# A helical minibinder on the sheet face of a MoaD/ThiS protein

The binder covered a largely hydrophobic face of a bacterial MoaD/ThiS family protein, where strands carrying aromatic and aliphatic side chains were bordered by loops and the C-terminal tail. All structures and outcomes described here were computed, and none was tested experimentally.

Target sequence: MKITLKLFASLAVHLPAEARSSHKVDLDVDPGTTVLDVIRRQGVPEALCAIVLIDGVWVARPDRATRAMSEGQVLAVWPPVAGG

Starting binder: DSVEELKTTAEKLLGVLQEAIEEYKKELKKQPSSTMISLYNKIEAVKDEVMEEDDELEASRLFAKMQDLMEELWEESPEVDEIFNRLMAELLKQ

Backbone model:
Amino acid sequence: MKITLKLFASLAVHLPAEARSSHKVDLDVDPGTTVLDVIRRQGVPEALCAIVLIDGVWVARPDRATRAMSEGQVLAVWPPVAGG
Amino acid sequence: DSVEELKTTAEKLLGVLQEAIEEYKKELKKQPSSTMISLYNKIEAVKDEVMEEDDELEASRLFAKMQDLMEELWEESPEVDEIFNRLMAELLKQ
């Protein structure tokens, strides 16, 4: 199934070089792939995933390991901002 | 918790975006286009809406709207995007 991953700010370094300027990449994932599976696949440290949204809806940290992606969804990740 | 993090992040993102536009003007000697100025004003207005919202679902939807507008601004000016990303990376190093 196909999803879109968006990595913002400094997290864009975890995208393929050609995708960094658009902040997004299309991924093929297996059914049952979770939010956390996608984050790990791209090599993004979990500690750097402060805000995670599926189609604009917040995914709480405890839910990321069990929240499965669906066809056509957009997963967006933002890093912590200083002063947290 | 989630609402506070969304608000804190929205406020910081607008501040960094403003700094990025100032560097664009000062160091690159460029004038922001009327489109960029319009997008910045819309982003600021949505940030203010995030700061006023206490419902998690609505706050996340407003944050996503702010995100979409920022992406539009970066398509208008890749130079501002590059400066923004550098400034954000510097914040993480503090």

Binder helix 3 lay across target F8, I51, L53 and W78. Helix 1 ran from target W58 to V81 in the tail, and helix 4 reached target A9, H23 and P80. Each variant was made from the running best, initially the starting binder, and compared with it.

## Around target W78

The first swap, L13I, changed a helix 1 leucine that rested against target W78. Predicted affinity was about the same, and leucine stayed. Isoleucine still met W78, and binder F84 gained a contact with target A9, suggesting that either aliphatic shape could fit.

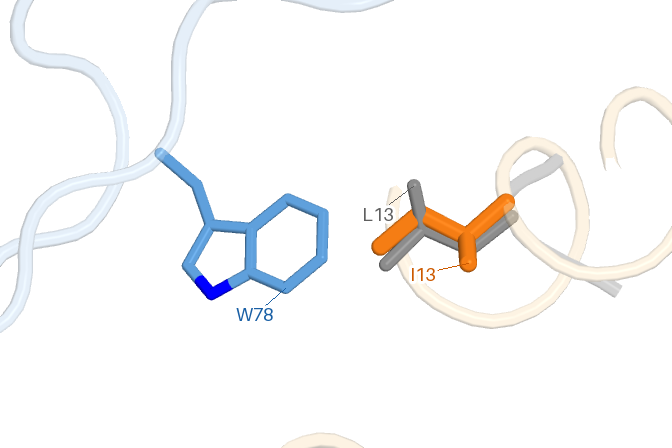
L13I beside target W78, with the old side chain gray, the new one orange and the target blue. The close-ups each come from a single predicted structure, whose polar contacts are dashed; only those that persist from model to model count as bonds in the text.

In helix 3, Q67L replaced a glutamine that lay against target F8 and W78 and formed a hydrogen bond with W78. The variant was a far poorer predicted binder and could not be placed reliably on the target. Leucine has no polar group to make that bond, which probably contributed.

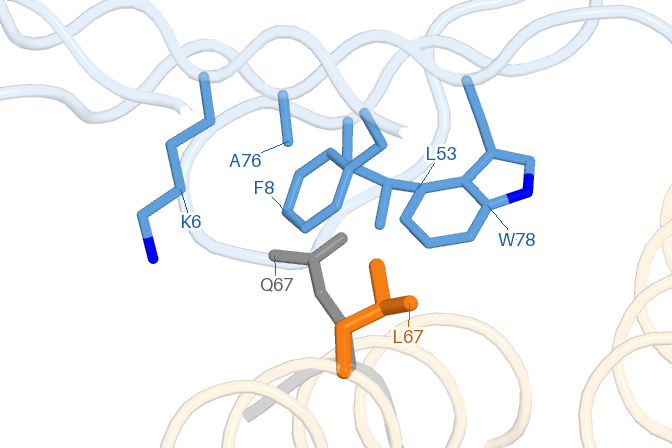
Q67L among target F8, L53 and W78.

## Helix 4 beside the tail

L91S put a small polar residue in place of a binder leucine that only grazed target A82. The swap was computed to be neutral and was not kept. Serine stayed at the fringe, while binder L13 and M88 both picked up target V81. The leucine apparently contributed little.

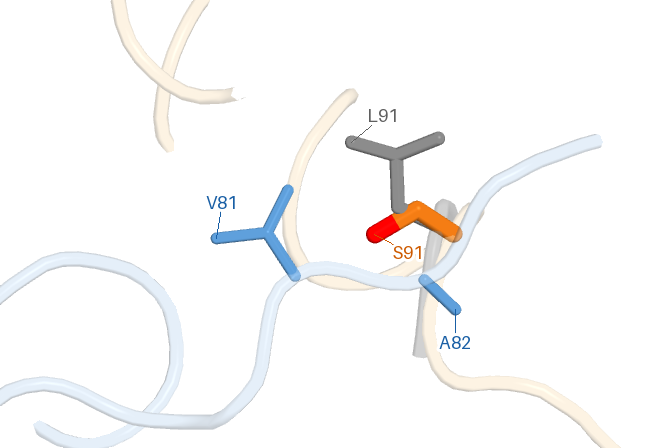
L91S near target V81 and A82.

L91W placed a large aromatic ring at the same glancing contact. Predicted affinity was lower. Tryptophan made no more of target A82 than leucine had, and binder F84 lost target W78, so the bulk may have disturbed the seating of helix 4.

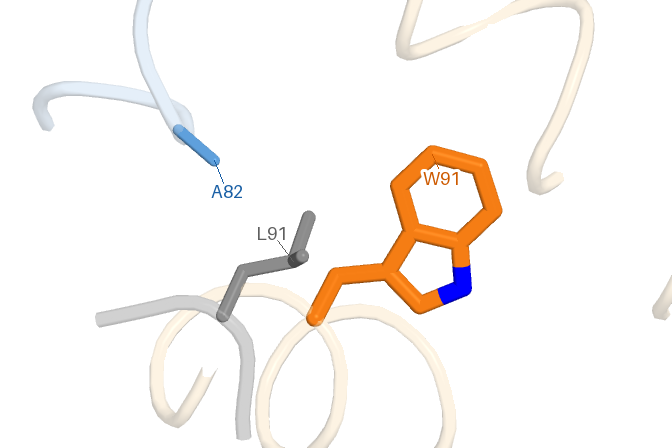
L91W next to target A82.

A negative charge came next, as L91E, again at the edge of target A82. This left predicted affinity essentially unchanged, and leucine remained. Glutamate also scarcely reached the target, consistent with an exposed position that tolerated polar residues.

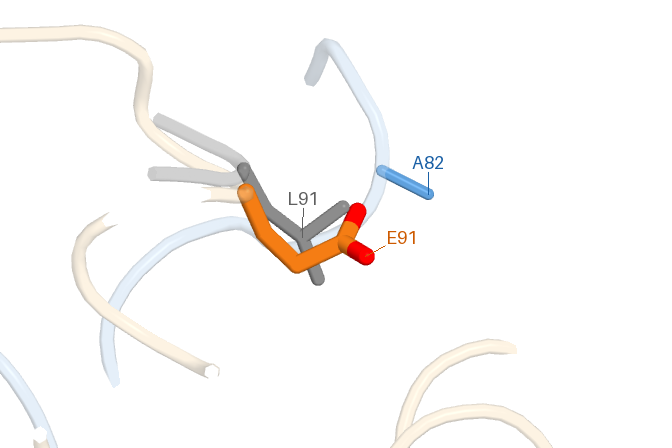
L91E next to target A82.

## Helix 3 across the sheet

One variant combined R61Y, Q67Y and A89N. Binder R61 and A89 had only skimmed target G56 and S10, respectively, whereas Q67 had engaged target F8 and W78. Together the swaps were computed to be strongly unfavorable, and no dependable bound arrangement emerged. Loss of the glutamine's hydrogen bond was a plausible cause, although the other swaps could have contributed.

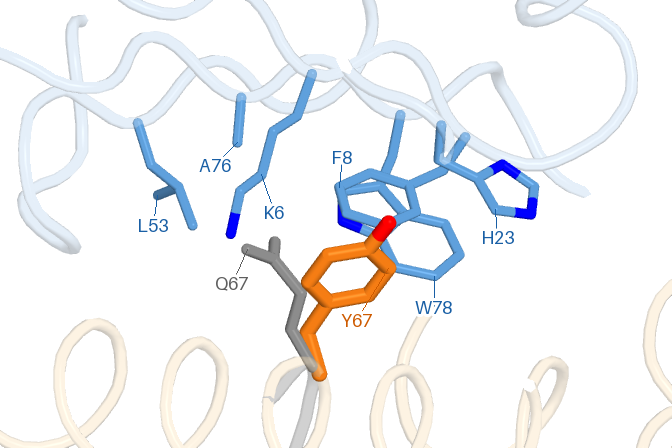
Q67Y laid onto the earlier design's pose, near target F8, H23 and W78.

E56D, F63M and W74F altered helix 3 along its length. Binder E56 had touched target W58, F63 had covered target I51, L53 and W78, and W74 had met target F8 and H23. Predicted affinity was far lower, and the binder's placement became uncertain. Each new side chain was smaller and may have left gaps, but their effects could not be separated.

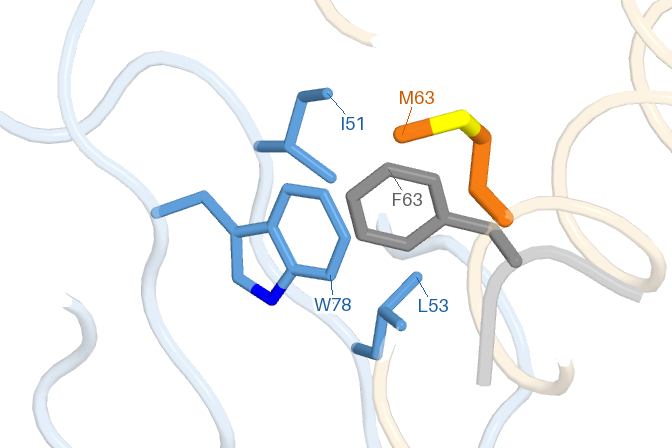
F63M facing target I51, L53 and W78.

## Helix 1 and the margins of the interface

E19R reversed the charge of a helix 1 residue that had no lasting contact with the target. This variant was a better predicted binder and became the running best. Arginine made no steady contact either, but binder K12 gained a hydrogen bond to the backbone of target V81, and binder L13 and M88 closed against that valine. The benefit was presumably indirect, perhaps electrostatic or a small shift of the helices.

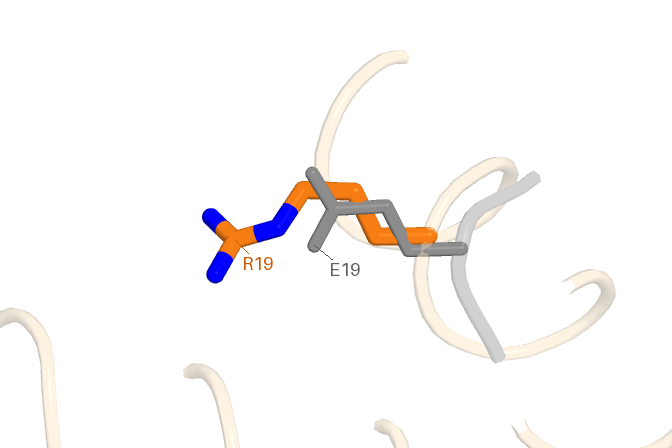
E19R, with no target residue close enough to be drawn.

E5M, L6N and F63L came together. In the running best, binder E5 touched target W58 and formed a salt bridge with target R61, L6 met target I51 and W58, and F63 covered target I51, L53 and W78. The combination was a much poorer predicted binder, with no trustworthy position on the target. The lost charge, a polar amide on a hydrophobic patch and the missing aromatic ring were all possible causes.

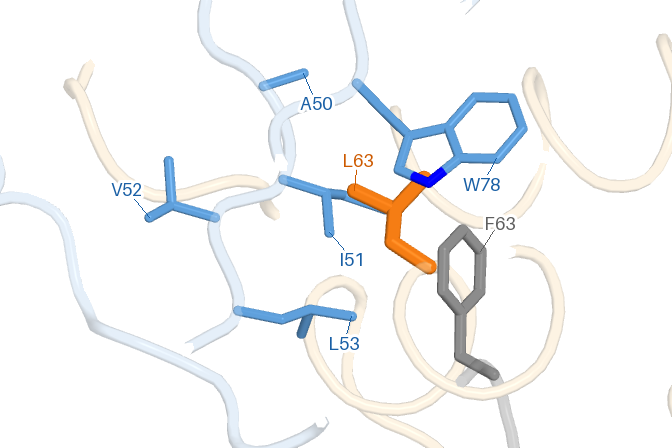
F63L laid onto the earlier design's pose, by target I51, L53 and W78.

Near the end of helix 4, L92Q replaced a leucine that leaned on target P80. Predicted affinity hardly moved, and the running best stood. Glutamine only brushed target S10, P80 and A82. Binder E5 gained target I51 and E56 gained target W58, while M70 and F84 lost target W78 and N85 lost target A9, changes that may have offset one another.

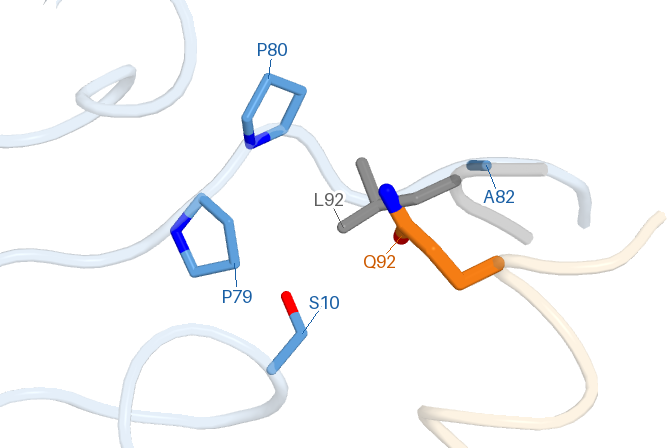
L92Q near target S10, P80 and A82.

L28Y changed a helix 1 leucine with no regular partner on the target. It was computed to make no appreciable difference and was dropped. Tyrosine found no partner either, probably because it lay too far from the interface.

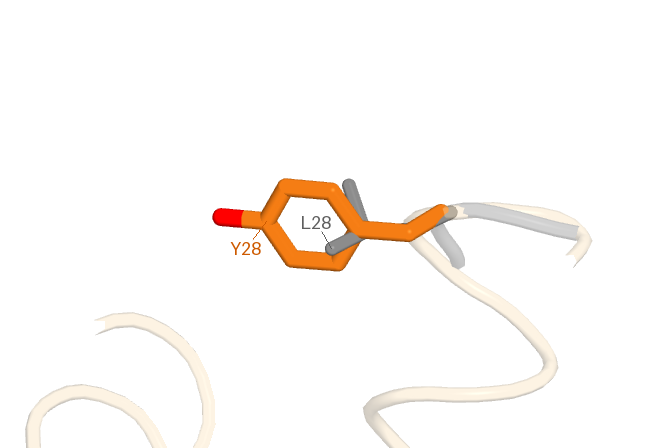
L28Y, with no target residue near enough to show.

The next variant carried E5I, L57V and W74Y. Binder E5 had engaged target W58 and R61, L57 had touched target V57, and W74 had met target F8 and H23. Predicted affinity fell sharply. Isoleucine contacted target I51 and W58 but could form no salt bridge, and the smaller valine and tyrosine no longer held their partners. Binder K12 also lost its hydrogen bond, and L13 lost target W78 and V81. The damage may have been shared among the swaps.

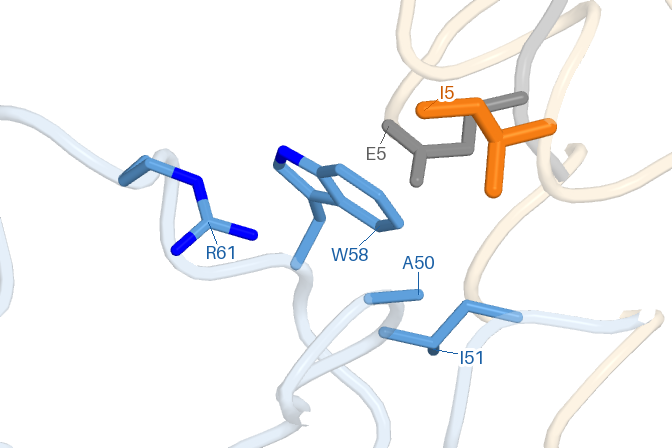
E5I among target I51, W58 and R61.

## The loops and tail flanking the sheet

N85D turned a helix 4 amide that touched target A9 into a carboxylate of similar size. The swap was computed to be favorable and joined E19R in the running best. Aspartate kept the A9 contact and added a hydrogen bond to target H23. A carboxylate is a strong acceptor for a histidine NH, which likely explained the gain.

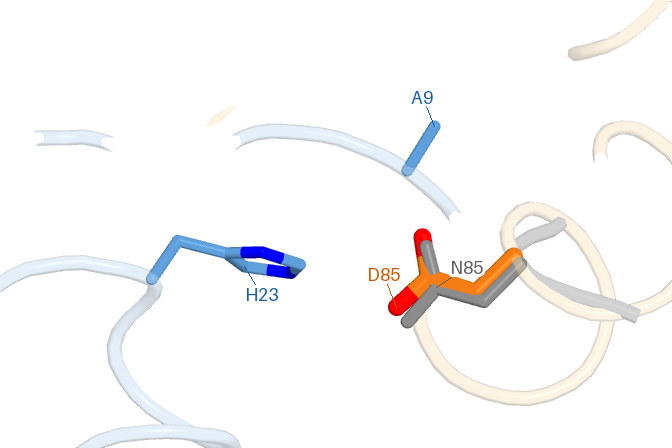
N85D with target A9 and H23.

K12H replaced the helix 1 lysine that lay along target V81 and bonded to its backbone. The result was a poorer predicted binder. Histidine still touched V81, but the hydrogen bond disappeared, as did the contacts of binder L13 and M88 with that valine. Lysine's longer reach may have helped hold the tail against the binder.

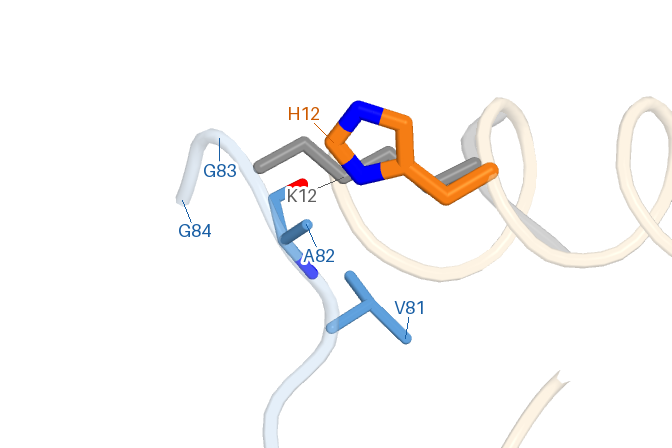
K12H beside target V81, A82, G83 and G84.

Y24L, D81N and L92Q were then made together. Binder Y24, in helix 1, had no persistent target contact, D81 formed a hydrogen bond with target H23, and L92 by now rested on target L48. Predicted affinity was higher, and all three swaps entered the running best. Binder N81 bonded to the backbone of target S21, and Q92 bonded to target S10. Binder E5 gained target I51, although L13 lost target V81 and both M70 and F84 lost target W78. The new polar contacts may have outweighed these losses, but no single swap could be credited, and L92Q alone had been neutral in an earlier background.

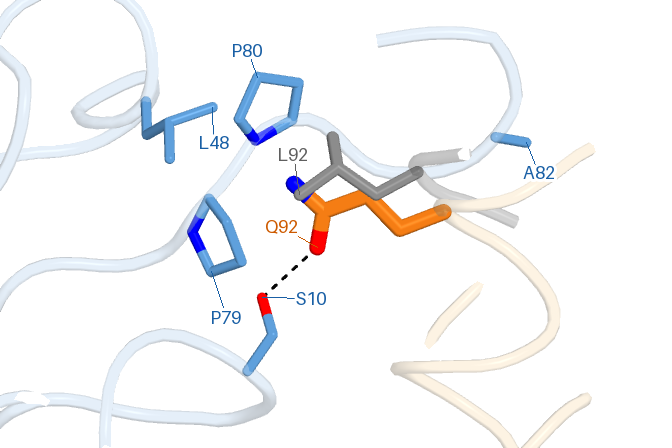
L92Q among target S10, L48 and P80.

## The sheet center and the outside of helix 1

Q67M put a flexible, nonpolar side chain in place of the binder glutamine that touched target F8 and bonded to W78. It was computed to be highly unfavorable. Methionine touched both rings but made no hydrogen bond, and binder E5, S60 and F63 lost target W58, V57 and L53, respectively. Filling the space seemed insufficient, and the amide probably helped align the wider interface.

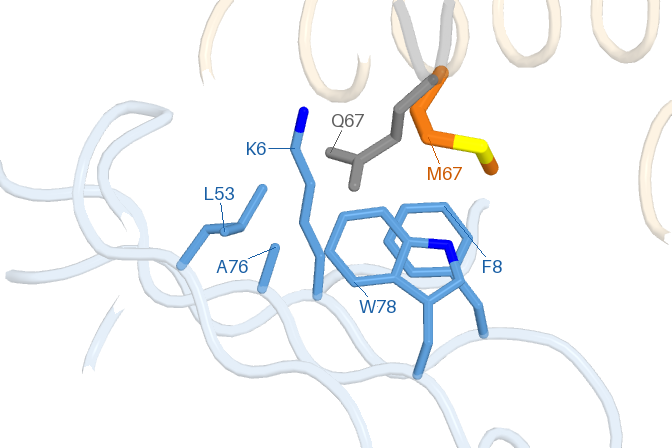
Q67M facing target F8, L53 and W78.

R19K exchanged one positive residue for another at a binder position without steady target contact. The variant was a comparable predicted binder, so arginine was retained. Lysine also stayed clear of the target, suggesting that charge mattered more here than shape.

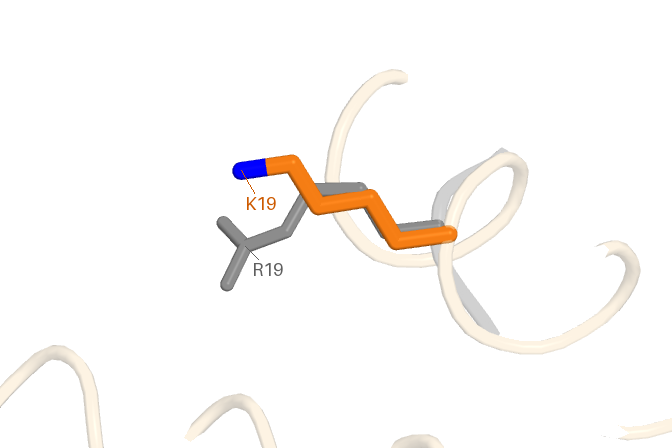
R19K, with no target residue within drawing range.

Q67Y, this time alone, set an aromatic ring where the binder glutamine met target F8 and W78. Predicted affinity was far lower, and no reliable complex was obtained. Tyrosine was probably too bulky and unable to reproduce the amide's hydrogen bond geometry.

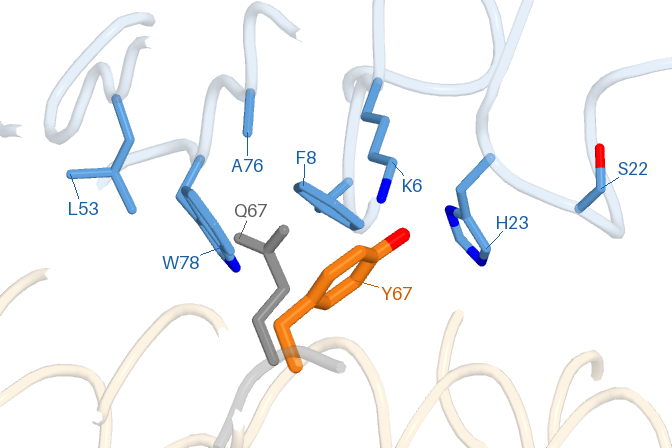
Q67Y near target F8, H23 and W78.

## The interface as a whole

The overall best design carried E19R, Y24L, D81N, N85D and L92Q, and was a far better predicted binder than the start, with a confidently modelled interface.

Final binder: DSVEELKTTAEKLLGVLQRAIEELKKELKKQPSSTMISLYNKIEAVKDEVMEEDDELEASRLFAKMQDLMEELWEESPEVNEIFDRLMAELQKQ

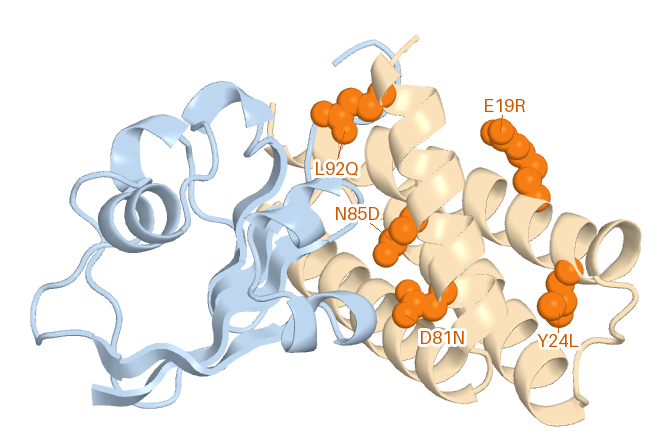
The final complex, with the target pale blue, the binder pale orange and side chains that differ from the start as orange spheres.

The predictions favored a hydrophobic interface with a precisely placed polar residue, binder Q67, bonded to target W78. Leucine, methionine and tyrosine there all greatly lowered predicted affinity. Around it, aromatic binder F63 covered target I51, L53 and W78, W74 met target F8 and H23, and aliphatic L6 and L57 lay on the patch formed by target I51, V57 and W58. Smaller or more polar replacements at these positions fared badly, though only in combinations. Binder S60, bonded to the target backbone, and E71, paired with target K6, were never varied.

At the rim, the predictions favored lysine at binder position 12 beside the tail and aspartate at 85 for target H23. Amides at 81 and 92 were favored as a group with L24, and a positive residue at 19 helped without steady contact. Binder positions 13, 28 and 91 tolerated some change without gain, but the predictions argued against tryptophan at 91 and histidine at 12.